The starting design is a nanobody (VHH) set against a bacterial ArsR family transcriptional regulator.

Target sequence: MGRLIMAINDLSPQDFQKLARFFYVFSDPTRLKIITLLLNMEQQSRCVNNIAQQLNISQPSVSQQLRILKEAGLVKVKRDRQFYRYSINDNHVAELIRIGIEHITEQKGVQS

Starting design: EVQLVESGGGLVQAGGSLRLSCVASGIDLRKSLLAWYRQPPGNERDWVATILLDETFYADSVKGRFTVSRDNAKNTLYLQMNSLEPEDTATYYCWDQFKKIWGQGTLVTVSS

The predicted pose of the binder on its target:
């Protein structure tokens, strides 16, 4: 709360569009699962074929999702011989996922 | 304050089974990004399995043989290990990605 409030005074109208696009990246279940896999092993990166196997989706689909995440600044890539390996680029990603989980599990707690 | 404590390790013959437990205190496992890792003698820690909400993910080397699960009432993470092989010999650790906390580990030795 306080950090966002302090930053708002510096935001331009274009920054609100950037902020909206940033949150939109998190609106896709497949991208969320990719992020979860990448968070899972901070010390190790993952290549496209590993992610594709874990999620049971095609390698081209994974590559497309990783490109979206990279363009949004959420993942970084490192070349390893003929393969590209991806990892989380931003400490804020884990916090956003955690807060989202906190919110949806509070709803379940209230129901029980 | 916050602790993860593994148990259930031991010596088992190849083809056997073990169930590891990771009891958490000071955190709610429903709201956590939890994983099992293992460290074979003389090697780095390798990812084994992850559970987040309703989704589970497994390393290729254990898929079909190991099952990760969570008991929310006991705040405990489990790893059921079947069809054990000597290559599964390692110290097994549970890991909370959001809190950045490792357990102390439990040793599994698989004899041929």
């Amino acid at each position: 709360m306080g950090r966002l409030i302090m930053a708002i005074n510096d935001l331009s109208p274009q920054d609100f569009q950037k902020l909206a696009r940033f949150f939109y990246v998190f609106s896709d279940p497949t991208r969320l699962k990719i992020i979860t896999l990448l968070l899972n092993m901070e010390q190790q990166s993952r290549c496209v074929n590993n992610i594709a196997q874990q999620l049971n989706i095609s390698q081209p689909s994974v590559s497309q999702q990783l490109r979206i995440l990279k363009e949004a600044g959420l993942v970084k890539v490192k070349r390893d011989r003929q393969f590209y390996r991806y990892s989380i680029n931003d400490n804020h990603v884990a916090e956003l996922i955690r807060i989202g989980i906190e919110h949806i599990t509070e709803q379940k707690g209230v129901q029980s | 304050e916050v602790q993860l404590v593994e148990s259930g390790g031991g010596l088992v013959q190849a083809g056997g089974s073990l169930r590891l437990s990771c009891v958490a205190s000071g955190i709610d496992l429903r709201k956590s990004l939890l994983a099992w890792y293992r460290q074979p003698p003389g090697n780095e820690r390798d990812w084994v399995a992850t559970i987040l909400l309703d989704e589970t993910f497994y390393a290729d080397s254990v898929k079909g043989r190991f099952t990760v699960s969570r008991d929310n009432a006991k705040n405990t993470l489990y790893l059921q290990m079947n069809s054990l092989e000597p290559e599964d010999t390692a110290t097994y650790y549970c890991w909370d990605q959001f809190k950045k906390i490792w357990g102390q580990g439990t040793l599994v030795t698989v004899s041929s």

Residues are numbered sequentially along each chain, without an antibody numbering scheme. Every structure and every effect on binding described here comes from computer prediction, and none is measured.

The binder uses all three CDR loops and part of its framework. In CDR1, K31 forms a salt bridge with target E102, and L33 rests on target T36 and L39. In CDR2, L52 lies against target T36 and I101, E55 pairs with target K33, F57 covers target L37 and L55, and the backbone of Y58 hydrogen bonds to target Q54. In CDR3, Q97 meets target L39, and F98 sits on target I97, R98 and I101. Framework residues Y37 and W47 reach the target loop that holds N40 and M41.

The first design carries L53A, in CDR2, and its predicted binding is far weaker. Binder L53 only grazes target I101, I104 and T105, yet with alanine there the binder cannot be placed with confidence. Such light contacts do not explain so large a loss, although the leucine may help shape the loop or shelter the nonpolar surface nearby. The starting sequence remains the working design.

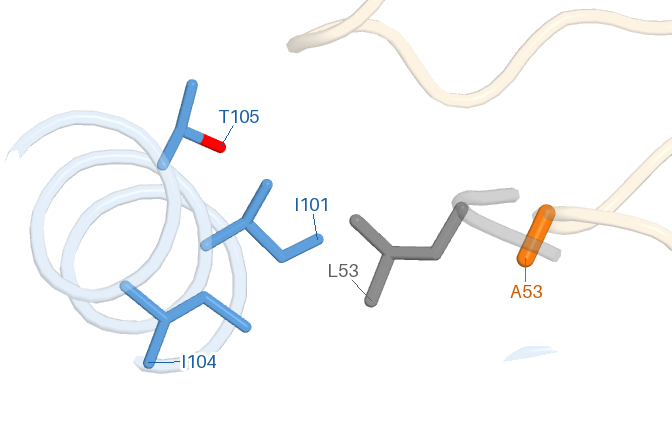
Binder edit L53A beside target I101, I104 and T105, with the old side chain in gray, the new one in orange and target residues in blue. The close-ups each come from a single predicted structure, whose polar contacts are dashed; the text follows the consensus of the predictions, so the two can differ.

With R30Y, in CDR1, computed binding goes up. The arginine only skims target I101, T105 and G109, whereas the tyrosine settles against T105. A fairly rigid ring may suit this helix surface better than a flexible, charged chain. Contacts also shift around the target loop: binder W95 gains packing on M41 and binder Q97 a hydrogen bond to its backbone, while binder W47 leaves M41 and binder Y37 loses its bond to the N40 backbone. R30Y enters the working design.

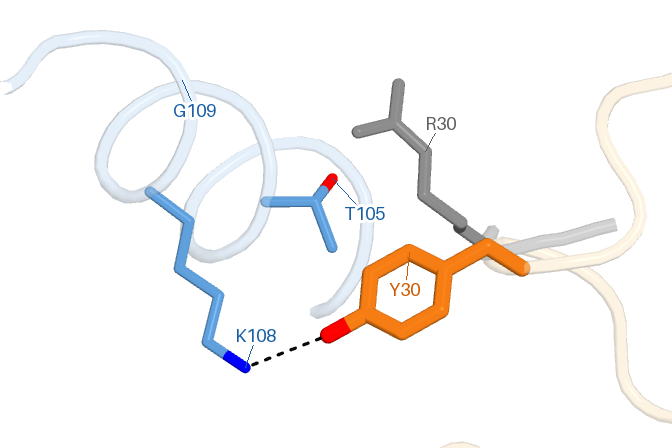
Binder edit R30Y, with target T105, K108 and G109.

Adding T56I, in CDR2, gives a design that is predicted to bind better. Neither threonine nor isoleucine keeps a steady contact with the target. Elsewhere, binder K31 leaves target T105 and binder Q97 loses its bond to the target M41 backbone, so the contacts do not account for the gain. An indirect effect on the neighboring binder residues E55 and F57 is possible. The working design now carries R30Y and T56I.

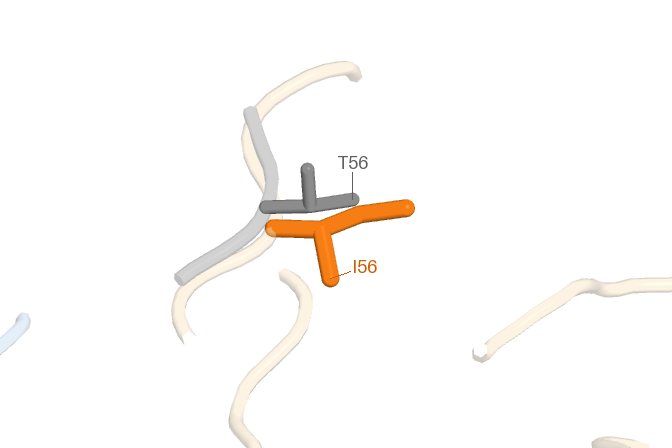
Binder edit T56I, with no target residue near enough to be drawn.

The CDR1 edit L33N greatly reduces predicted binding. Leucine packs against target T36 and L39, and asparagine gives up both for a hydrogen bond to target N40. Other hydrogen bonds appear, from binder Y30 to target K108 and binder T50 to target N40, but binder F57 and Y58 lose their hold on target Q54. The new polar contacts seem a poor exchange for nonpolar packing, and L33 stays.

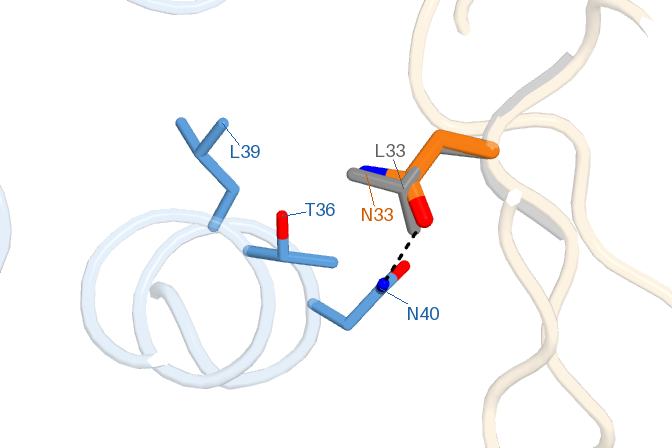
Binder edit L33N, with target T36, L39 and N40.

Computed binding goes down with W95K, in CDR3. In the working design the tryptophan only brushes target M41, while the lysine forms a salt bridge with target E42. However, binder L33, Y37 and Q97 lose their packing on target T36, M41 and L39, respectively. Charged groups must shed water to pair, so the salt bridge may yield too little to cover those losses. The edit is dropped.

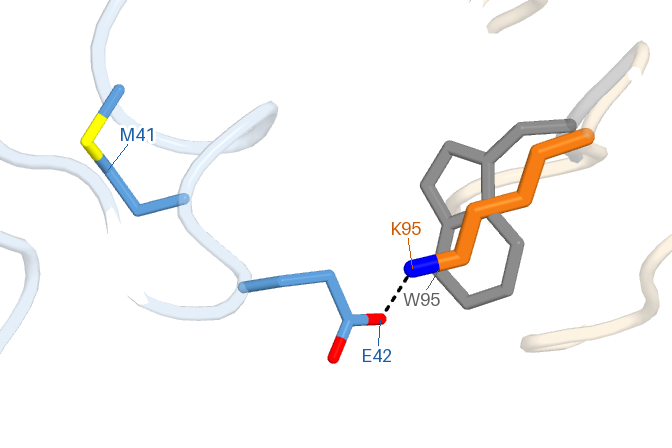
Binder edit W95K, with target M41 and E42.

Y58M, in CDR2, leaves predicted binding essentially unchanged. This position hydrogen bonds to target Q54 through its own backbone, and methionine makes the same bond. A main-chain contact can survive a change of side chain, which probably explains the tolerance. Binder K31 regains target T105 and binder L53 loses target I101, with no clear net effect. The working design keeps Y58.

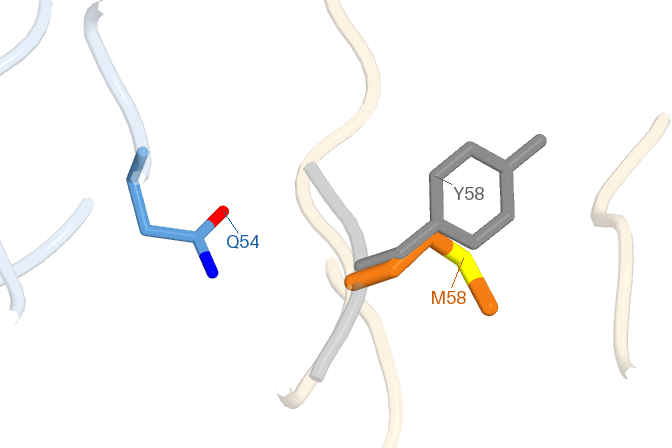
Binder edit Y58M, with target Q54.

A design with F57L, one position earlier, is predicted to bind much worse. The phenylalanine ring spans target K33, L37, Q54 and L55, but leucine reaches only L37 and L55. Framework contacts rearrange as well, with binder W47 gaining target M41 and binder W102 losing it. Hydrophobic character alone appears insufficient here, and the breadth of the ring probably matters. F57 is retained.

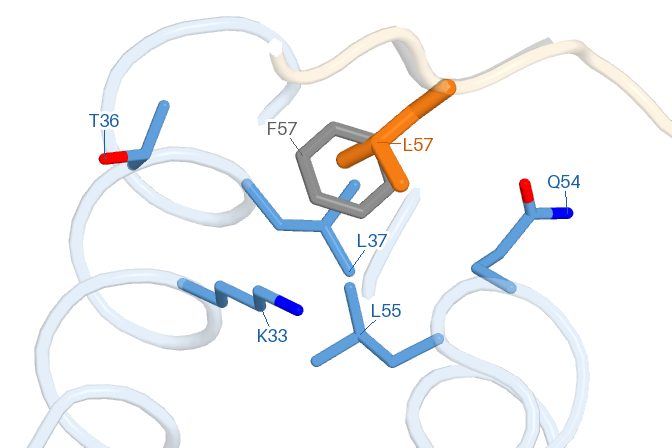
Binder edit F57L, with target K33, T36, L37, Q54 and L55.

In CDR3, Q97F is predicted to be harmful. Glutamine both lies against target L39 and hydrogen bonds to its backbone. Phenylalanine keeps the packing and extends to target E42 and A94, but it cannot make that bond, and binder L33 slips off target T36. A well-placed polar group seems to be worth more here than a wider contact surface, so Q97 stays.

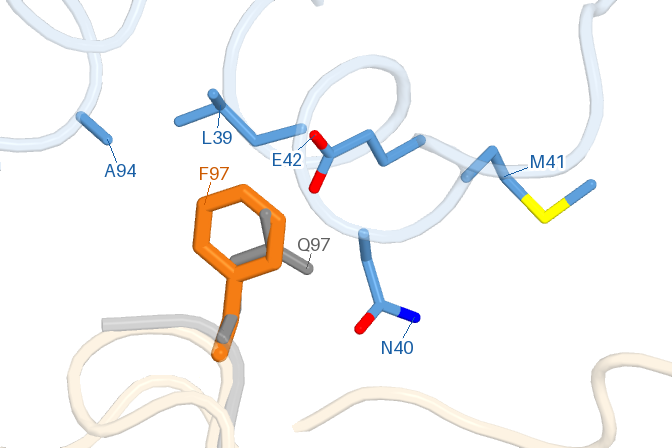
Binder edit Q97F, with target L39, N40, M41, E42 and A94.

With Y58I, computed binding holds about level. The backbone hydrogen bond to target Q54 persists, and no contacts change elsewhere. Aromatic tyrosine, flexible methionine and branched isoleucine all fare alike, which supports the inference that this position contributes mainly through its backbone. The edit is not carried forward.

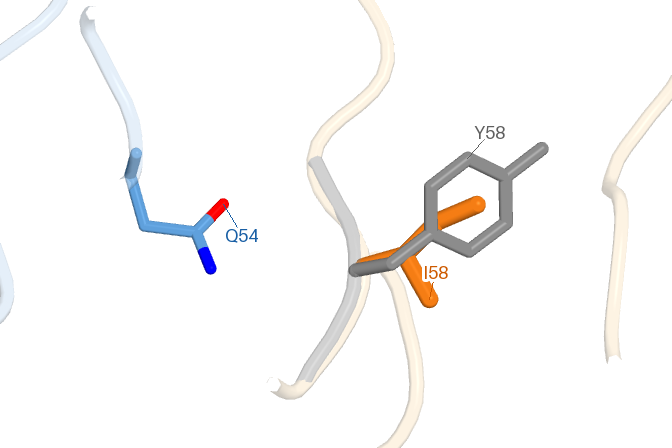
Binder edit Y58I, with target Q54.

Computed binding goes down sharply with F98D, in CDR3. Phenylalanine lies along a target helix, against A94, I97, R98 and I101. With aspartate, the prediction finds no reliable arrangement of the complex, so there are no new contacts to interpret. A short, charged side chain is probably unable to cover this largely nonpolar patch, even with target R98 nearby. The working design keeps F98.

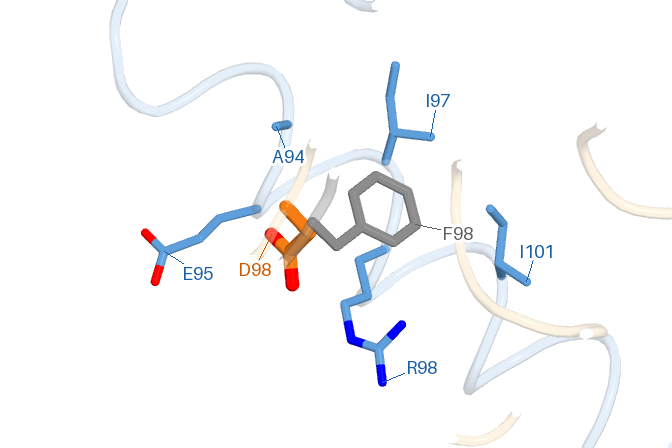
Binder edit F98D, with target A94, E95, I97, R98 and I101.

The CDR1 edit S32E is predicted to be harmless, though it brings no clear gain. Neither serine nor glutamate has a lasting contact with the target, even though binder K31 and L33 on either side do. The side chain presumably lies clear of the interface, where extra length and charge matter little. S32 is left in place.

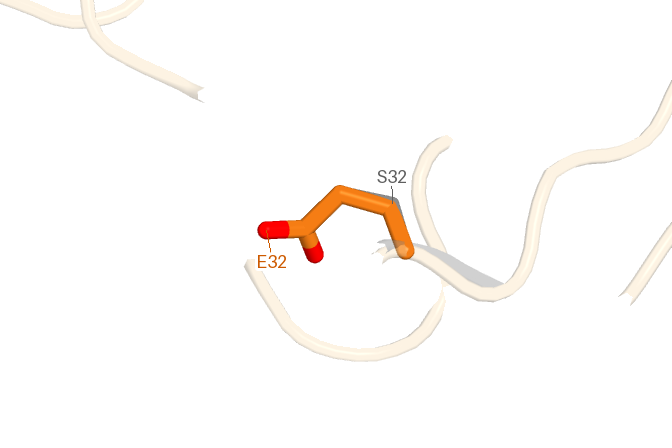
Binder edit S32E, with no target residue within drawing range.

Predicted binding is far weaker for the design with F57H. Histidine still touches target L37 and Q54 and adds a hydrogen bond to the Q54 backbone, but it loses the contacts that phenylalanine makes with target K33 and L55. Binder L53 also leaves target I101, and binder W102 leaves target M41. New hydrogen bonds elsewhere, including one from binder D60 to target Q53, do not make up the difference. Together with F57L, this suggests that the site needs a side chain both broad and nonpolar. The edit is set aside.

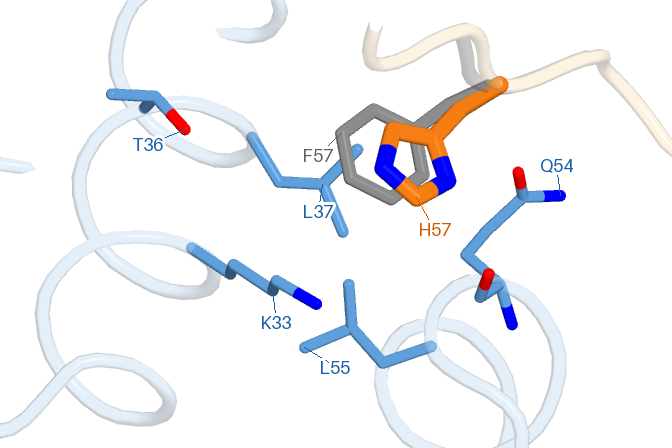
Binder edit F57H, with target K33, T36, L37, Q54 and L55.

L53D, in CDR2, is predicted to be very harmful. In the working design the leucine rests on target I101, and with aspartate no dependable placement of the binder emerges. Alanine at this position has the same result, so charge need not be the cause. Both edits remove a bulky nonpolar side chain, and that loss is the simpler explanation. L53 stays.

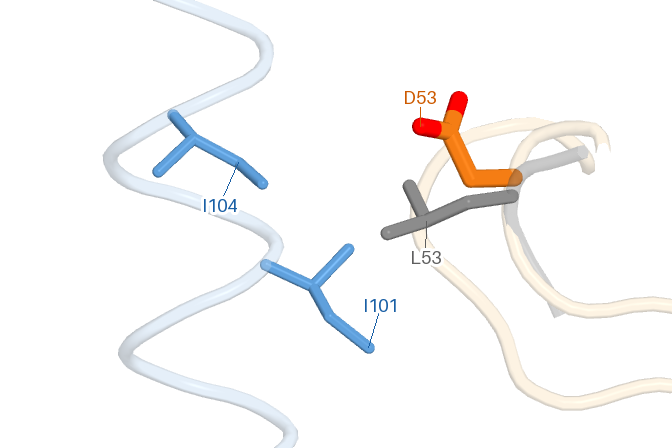
Binder edit L53D, with target I101 and I104.

With F98E, predicted binding is greatly reduced. Glutamate stays in contact with target A94 and R98 and forms a salt bridge with the latter. However, it loses the ring's contacts with target I97 and I101 and brings its negative charge close to target E95. Packing on target T36 and M41 also suffers. Both acidic replacements fare badly, probably because covering the target's isoleucines matters more than pairing with its arginine. F98 is kept.

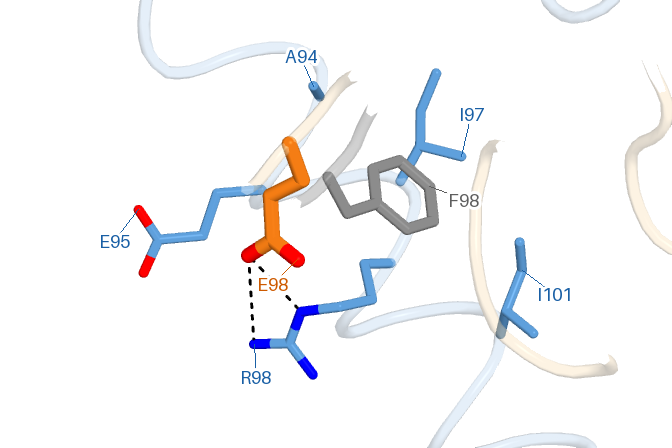
Binder edit F98E, with target A94, E95, I97, R98 and I101.

A design with E55D, in CDR2, is predicted to bind worse. Both acids form a salt bridge with target K33, but only glutamate also packs against that lysine. Aspartate is shorter by one methylene group, and the result suggests that reach and packing count alongside charge. Binder K31 picks up target T105 without offsetting the loss, and the working design retains E55.

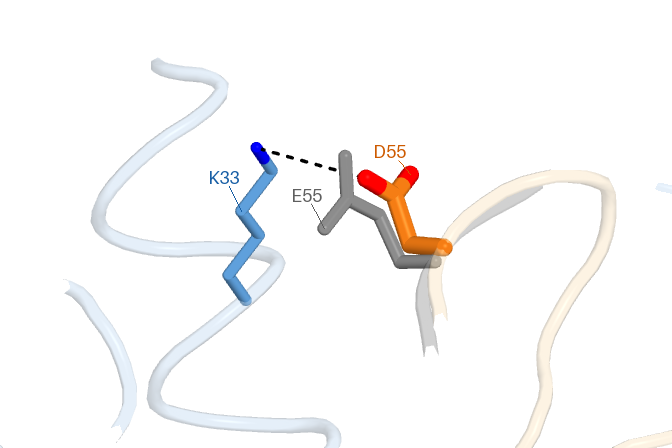
Binder edit E55D, with target K33.

L33I weakens predicted binding. Isoleucine keeps the leucine's contact with target T36 but misses target L39, while binder L53 loses target I101 and binder F57 loses target Q54. The two side chains are the same size but branch at different carbons, so shape is the likely cause. Asparagine also loses target L39, along with T36, and carries the larger penalty. The edit is not kept.

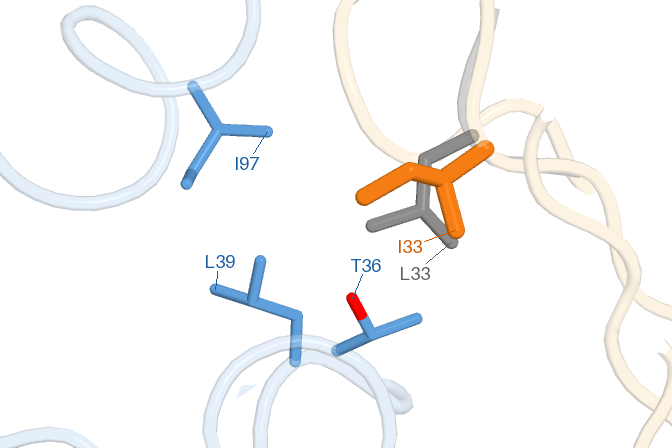
Binder edit L33I, with target T36, L39 and I97.

Predicted binding is about the same with D54E, in CDR2. Neither acid engages the target consistently. The difference of one methylene group, which matters at neighboring binder position 55, seems unimportant where the side chain has no steady partner. The working design keeps D54.

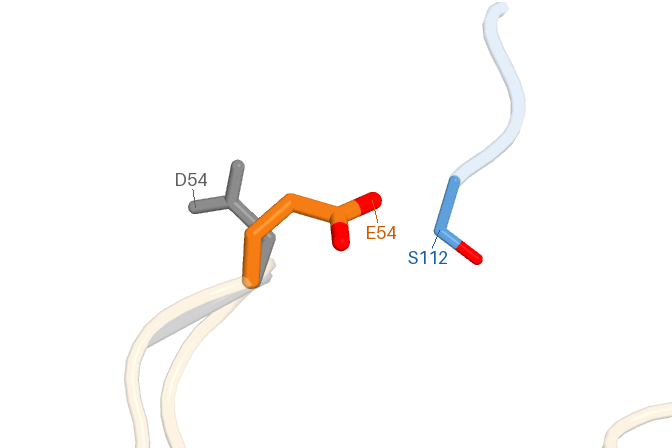
Binder edit D54E, with target S112.

The best design overall is the starting nanobody with R30Y and T56I. Its predicted binding is far stronger than that of the start, and its modelled interface is of moderate confidence.

Final design: EVQLVESGGGLVQAGGSLRLSCVASGIDLYKSLLAWYRQPPGNERDWVATILLDEIFYADSVKGRFTVSRDNAKNTLYLQMNSLEPEDTATYYCWDQFKKIWGQGTLVTVSS

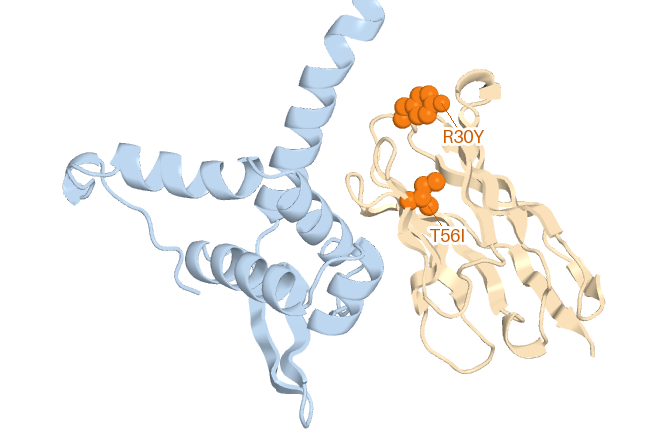
The whole final complex, with the target in pale blue, the binder in pale orange and the side chains changed by R30Y and T56I as orange spheres.

Against this target, the predictions favor well-fitted nonpolar side chains on the helical surfaces. Binder position 57 does best with a broad, nonpolar ring across target K33, L37, Q54 and L55, and position 98 with phenylalanine over target A94, I97, R98 and I101. Leucine is preferred at binder position 33, against target T36 and L39, and at position 53, beside target I101. Around these, the favored polar contacts are a glutamate at binder position 55, long enough both to pair with and to lie against target K33, and a glutamine at position 97 that bonds to the backbone of target L39.

The predictions also favor tyrosine at binder position 30 and isoleucine at 56, although neither shows a steady target contact in the final model. Binder positions 32, 54 and 58 tolerate the replacements tried. The edits to avoid are those that shrink or reshape the main nonpolar side chains, put acids at binder positions 53 or 98, or give up existing packing for a new hydrogen bond or salt bridge.